Student: The target is a DUF669 domain-containing protein, with this sequence: MTEERAFSWDDEFTEVEDSFQIVPPGDYDFTIVDFERAHFDGSDKMPPCPMAKLTYEVQTPDGTKGRIRQNLFLHSKSEWQLTNFACAVGMMQRGDGHFRIAWNQLIGATGRMQVSVRKYNGKDYNDVKRFYDKTAAPKLHSRRVSRRSVLLTHRGRSK

The starting minibinder is: LVDIIYQYGGGLSEENQFVFGDVMDKLLKMGLIERVLEYLLDNYENYSEEEIKEIFRRAIRKAMGDDITDEEIEAIANVFFEAFLEMIEQEQ

All structures and binding outcomes here are computed predictions, not measurements.

If E72Q/E86V were made, would you predict a stronger or weaker binder?

Tutor: Much weaker. The binder's helix 5 loses salt bridges from Glu72 to target Lys45 and from Glu86 to target Arg130. Neither neutral replacement makes steady contact, so the lost charge pairing probably matters. We keep the starting sequence as the working design.

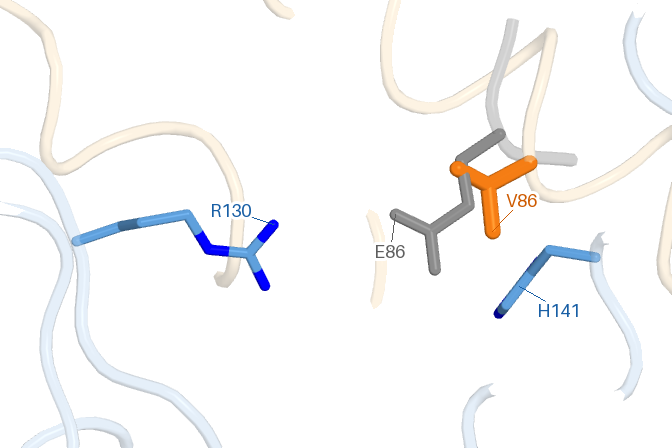
E86V near target Arg130 and His141, with the old side chain gray, the new one orange and target residues blue. The close-ups each come from a single predicted structure, whose polar contacts are dashed; some don't hold up in repeat predictions, and the text doesn't count them.

Student: Could E14N/F18V boost predicted binding?

Tutor: No, it likely reduces it. In binder helix 2, Asn14 still touches target Phe73, but hydrogen-bonds to the backbone of Asn71 and no longer packs against that residue. Val18 keeps the phenylalanine's contacts with target Lys45, Met46 and Phe73 but misses Phe40. The smaller side chains may fill this patch less well.

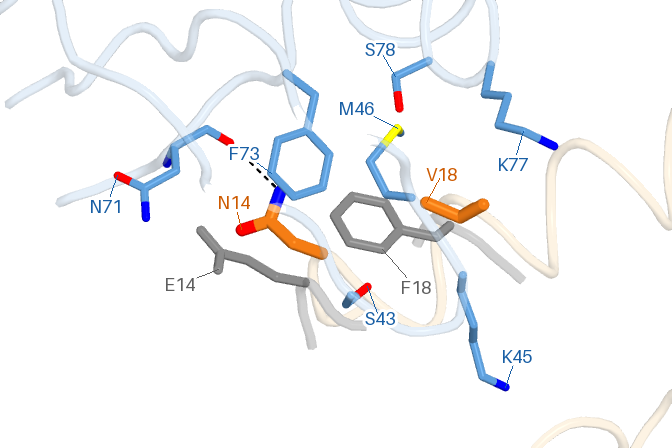
E14N/F18V near target Lys45, Met46, Asn71 and Phe73.

Student: Is G9Q/G10A bad news for binding?

Tutor: Yes, very bad news in the model, which finds no reliable bound arrangement. Binder Gly9 ends helix 1 and grazes target Trp80, while Gly10, in the following loop, skims Trp80, Gln81, Val128 and Lys129. Side chains might crowd this turn or strain its backbone.

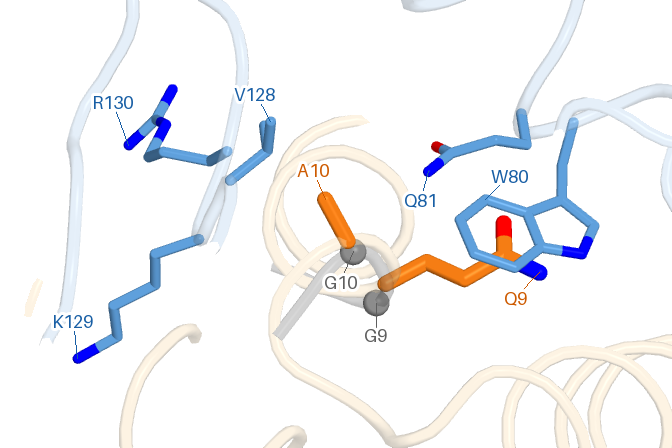
G9Q/G10A overlaid on the earlier pose, near target Trp80, Gln81 and Lys129.

Student: Suppose I introduce E14K/E15S. What happens to binding?

Tutor: Predicted binding decreases. Binder Lys14 gives up the glutamate's hydrogen bond to target Asn71 and its packing on Asn71 and Phe73. Ser15 loses the hydrogen bond to target Ser43 and only brushes Lys45. Removing two acids and adding a lysine may also suit that positively charged neighbor poorly.

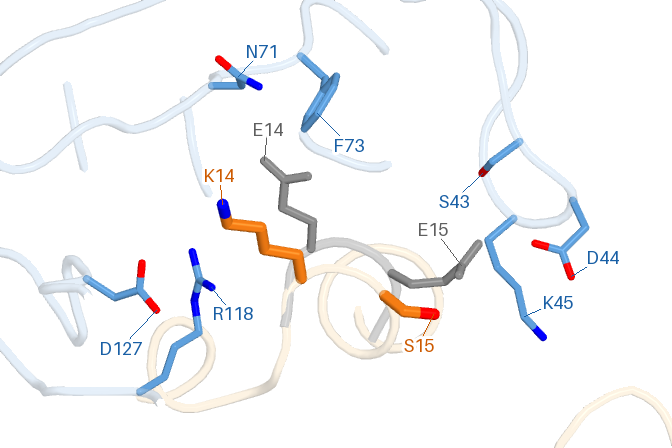
E14K/E15S near target Ser43, Lys45, Asn71 and Phe73.

Student: With G21A/D22E, would the binder hold on more firmly?

Tutor: Yes, much more firmly, by prediction. Binder Gly21 only grazed target Lys77 and Trp80, whereas Ala21 packs against Lys77 and may also steady helix 2. Glu22 preserves the salt bridge to Lys77. The binder shifts, bringing Glu14 and Glu15 onto target Met46, and moving Phe18 from target Phe40 and Lys45 to Pro47. This becomes the working design.

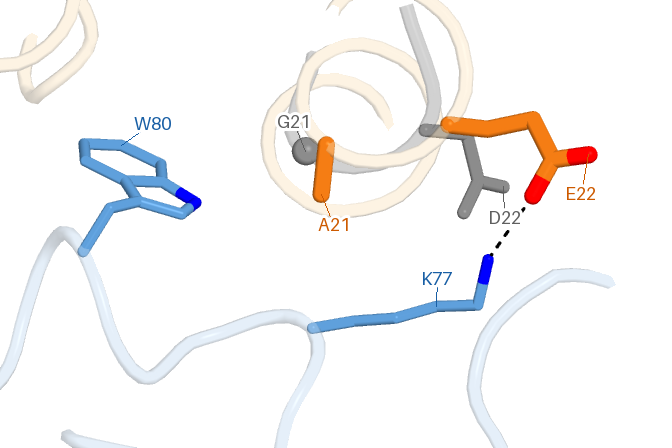
G21A/D22E beside target Lys77 and Trp80.

Student: Does Y8N/E22D reduce binding?

Tutor: No, it increases predicted binding, and we carry it forward. In binder helix 1, Asn8 loses the tyrosine's hydrogen bond and packing with target Arg130, while Asp3 gains contact with target Arg94. Restored Asp22 still pairs with target Lys77. These contacts don't clearly explain the gain, but they suggest either acid can serve at position 22.

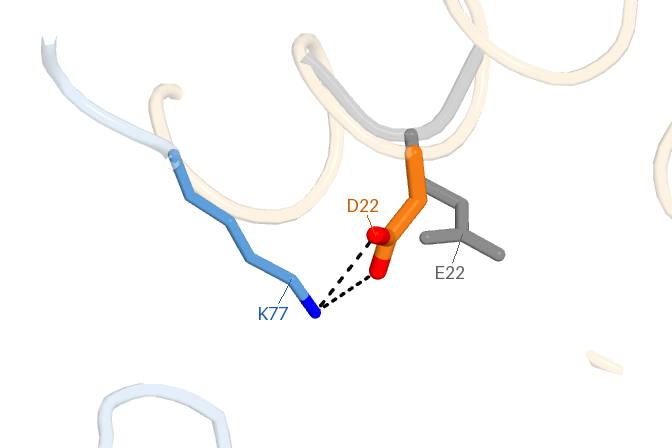
E22D beside target Lys77.

Student: If G9A/N16D were made, would you expect a stronger or weaker binder?

Tutor: Neither; it is predicted to be comparable. Binder Ala9 rests against target Trp80, which glycine only grazed, and position 16 in helix 2 makes no steady contact either way. A methyl group seems to fit at position 9, without evident benefit. The working design stays.

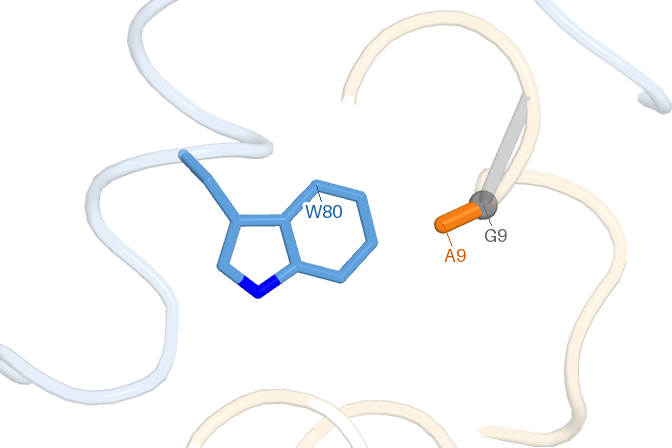
G9A beside target Trp80, with the earlier binder overlaid on the new pose.

Student: Could G9A/L28K boost binding?

Tutor: No, it likely reduces it sharply. Binder Ala9 again meets Trp80, but the pose shifts, separating binder Asp3, Glu14 and Glu15 from target Arg94, Met46 and Ser43, respectively. Since Ala9 was tolerated before, suspicion falls on Lys28. Neither residue at that helix 2 position steadily touches the target, so leucine may support the binder's own fold.

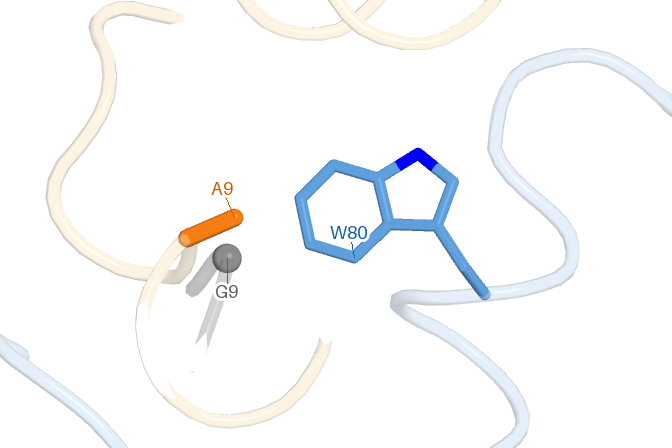
G9A beside target Trp80.

Student: Is E45D/Y47L bad news for binding?

Tutor: No, neither good nor bad in the prediction, so we leave it out. The shorter Asp45 in binder helix 3 loses a salt bridge to target Arg157, and loop position 47 has no steady contact before or after. That bridge appears dispensable.

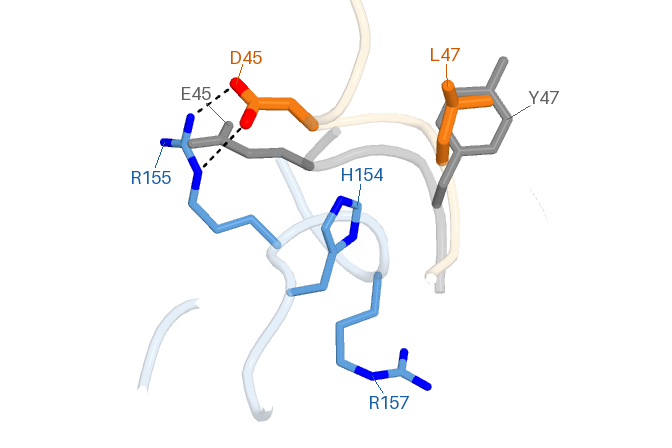
E45D/Y47L near target His154, Arg155 and Arg157.

Student: What happens to binding if I introduce L1N/E91A?

Tutor: Predicted binding increases, and both mutations join the working design. They lie at opposite ends of the binder, and neither position makes steady target contact before or after, so the contacts don't explain the gain.

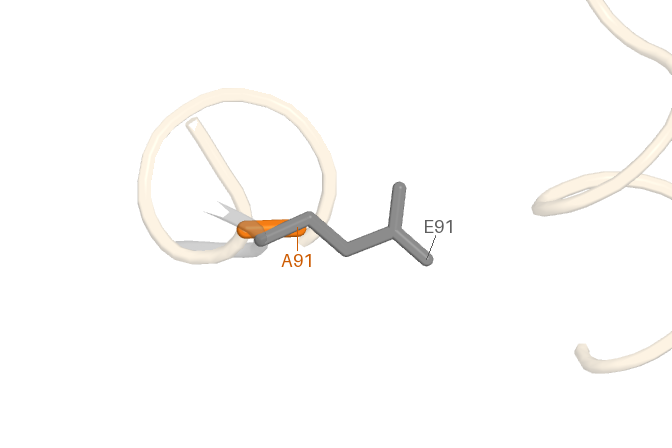
E91A, with no target residue close enough to be drawn.

Student: Would G9E/E89K make the binder hold on more firmly?

Tutor: No, far less firmly in the model. Binder Glu9 packs on target Trp80 and hydrogen-bonds to Gln81, while Lys89 in helix 5 loses the glutamate's contact with target Ser146. The binder shifts: Asn8 gains a hydrogen bond to target Arg130, but contacts with target Arg94, Met46 and Ser43 are lost. The new bonds may come at the expense of overall fit.

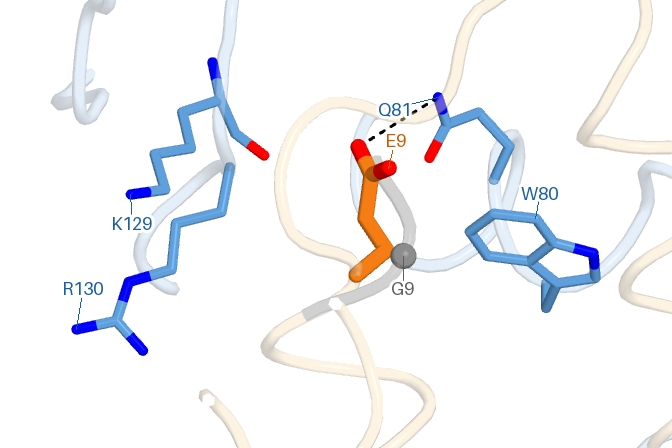
G9E near target Trp80 and Gln81, with the earlier binder overlaid on the new pose.

Student: Does G9W/G10Q reduce binding?

Tutor: Yes, it greatly reduces predicted binding. Binder Trp9 packs against target Trp80 and Gln81, Gln10 reaches target Phe131, and Gln17 gains a hydrogen bond to target Gln81, while Asp3 leaves target Arg94. The added contacts don't account for the drop, though this turn may need small residues to keep its shape.

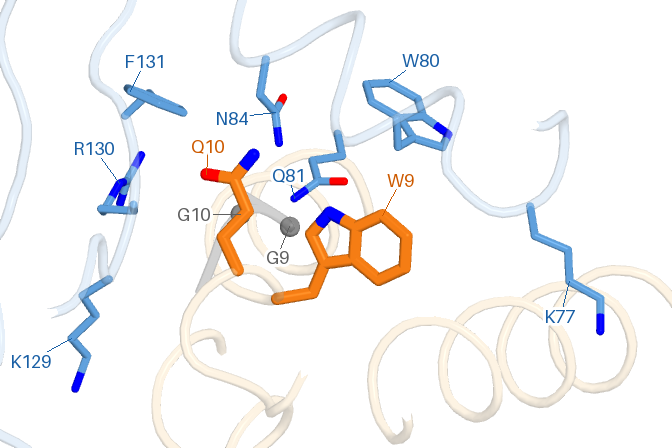
G9W/G10Q near target Trp80, Gln81 and Phe131.

Student: If E14I/E72K were made, would the predicted binder be stronger or weaker?

Tutor: Much weaker. Binder Ile14 keeps contact with target Met46 and Phe73 and adds Phe40, but its side chain cannot hydrogen-bond to Asn71. Lys72 loses the salt bridge to target Lys45 and could repel it. Binder Glu15 pairs with Lys45 instead, leaving Ser43, and Phe18 loses target Phe73. The extra hydrophobic contact apparently cannot offset these losses.

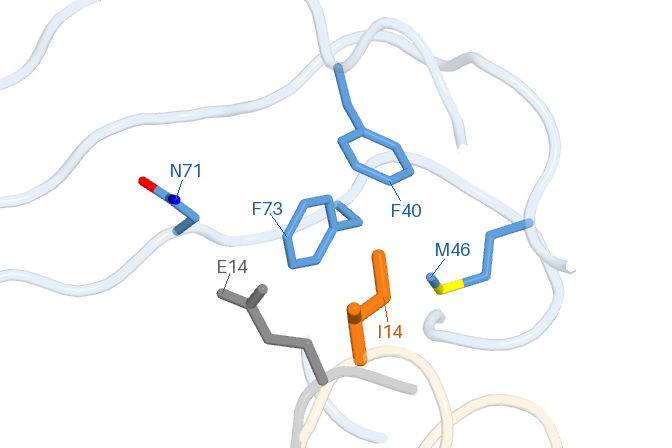
E14I near target Phe40, Met46, Asn71 and Phe73.

Student: Could Q17V/F18L boost binding?

Tutor: No, it likely reduces it substantially. Binder Val17 keeps the packing and backbone hydrogen bond with target Trp80, and adds Ser78. Phe18 lay against target Met46, Pro47, Phe73, His75, Lys77 and Ser78, whereas Leu18 reaches only Lys45, Met46 and Lys77. The broad aromatic ring probably fills this site better, though Val17 may share the blame.

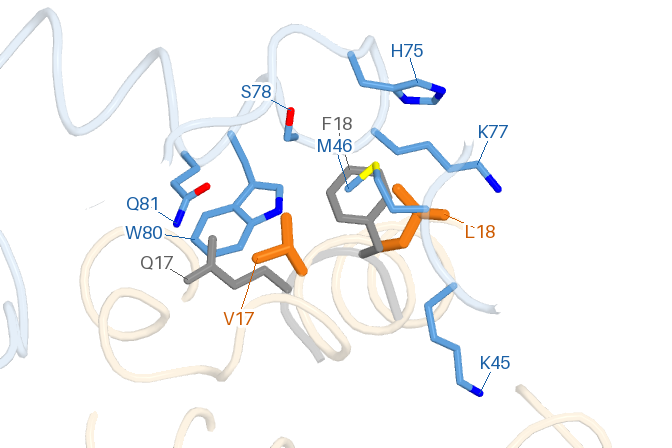
Q17V/F18L near target Met46, His75, Lys77, Ser78 and Trp80.

Student: Is Y47H/E86S bad news for binding?

Tutor: Yes, the prediction is worse. Binder position 47 still makes no steady contact, while Ser86 loses the salt bridge to target Arg130. Since position 47 tolerated leucine, the missing acid is the likelier cause.

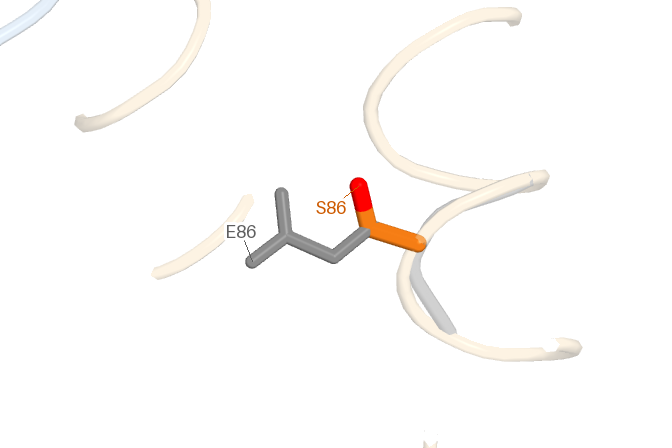
E86S, with the earlier binder overlaid on the new pose and no target residue close enough to be drawn.

Student: Suppose I introduce I88V/E89M. What happens to binding?

Tutor: Predicted binding stays put, as does the working design. In binder helix 5, Val88 loses a faint contact with target Leu151, and Met89 trades packing on target Ser146 for a light touch on Arg143. These contacts seem to contribute little.

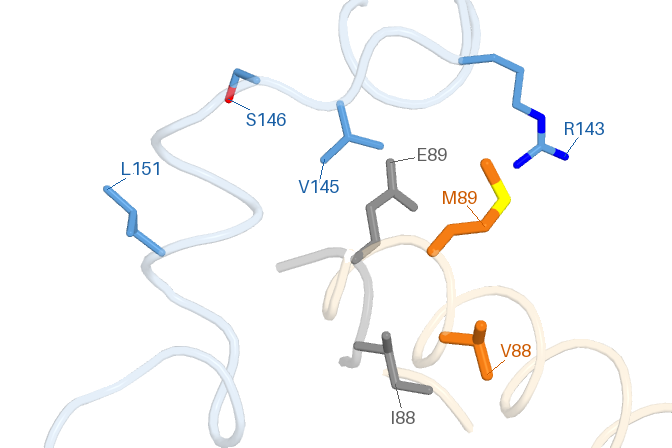
I88V/E89M near target Arg143, Ser146 and Leu151.

Student: Which design comes out best overall?

Tutor: The one carrying L1N/Y8N/G21A/E91A, with Asp22 restored. It is predicted to bind far better than the start, with a confidently modelled interface. Its sequence is: NVDIIYQNGGGLSEENQFVFADVMDKLLKMGLIERVLEYLLDNYENYSEEEIKEIFRRAIRKAMGDDITDEEIEAIANVFFEAFLEMIEQAQ

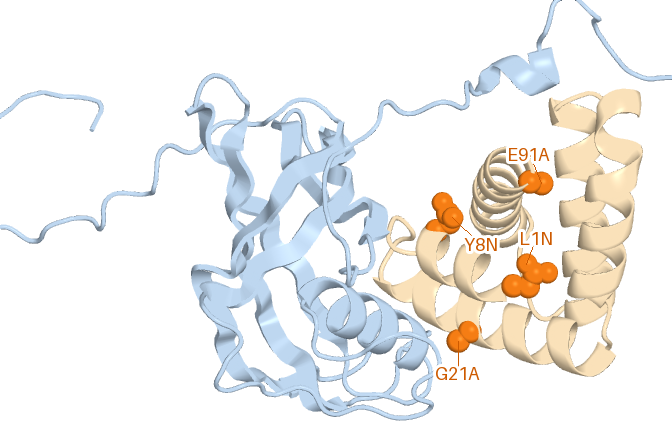
The final complex, with the target pale blue, the binder pale orange and side chains that differ from the start as orange spheres.

Student: What does this target want from a binder?

Tutor: The predictions favor close packing along binder helix 2: aromatic Phe18 against target Met46, Pro47 and Phe73, and small Ala21 against target Lys77. Binder Tyr6, Gln17 and Phe20 surround target Trp80, while Tyr44, Phe81 and Leu85 cover target Leu151, although most of those positions are untested.

They also favor acids facing the target's positive charges, with binder Asp22 or Glu22 at Lys77, Glu72 at Lys45 and Glu86 at Arg130. Binder Glu14 and Glu15 supply hydrogen bonds to target Asn71 and Ser43.

The models suggest keeping binder position 9 as glycine or alanine and position 10 as glycine, next to Gly11's backbone hydrogen bond with target Lys129. They argue against shrinking Phe18, removing those acids or putting lysine in place of Leu28. Because the mutations came in pairs, each single-residue preference remains an inference.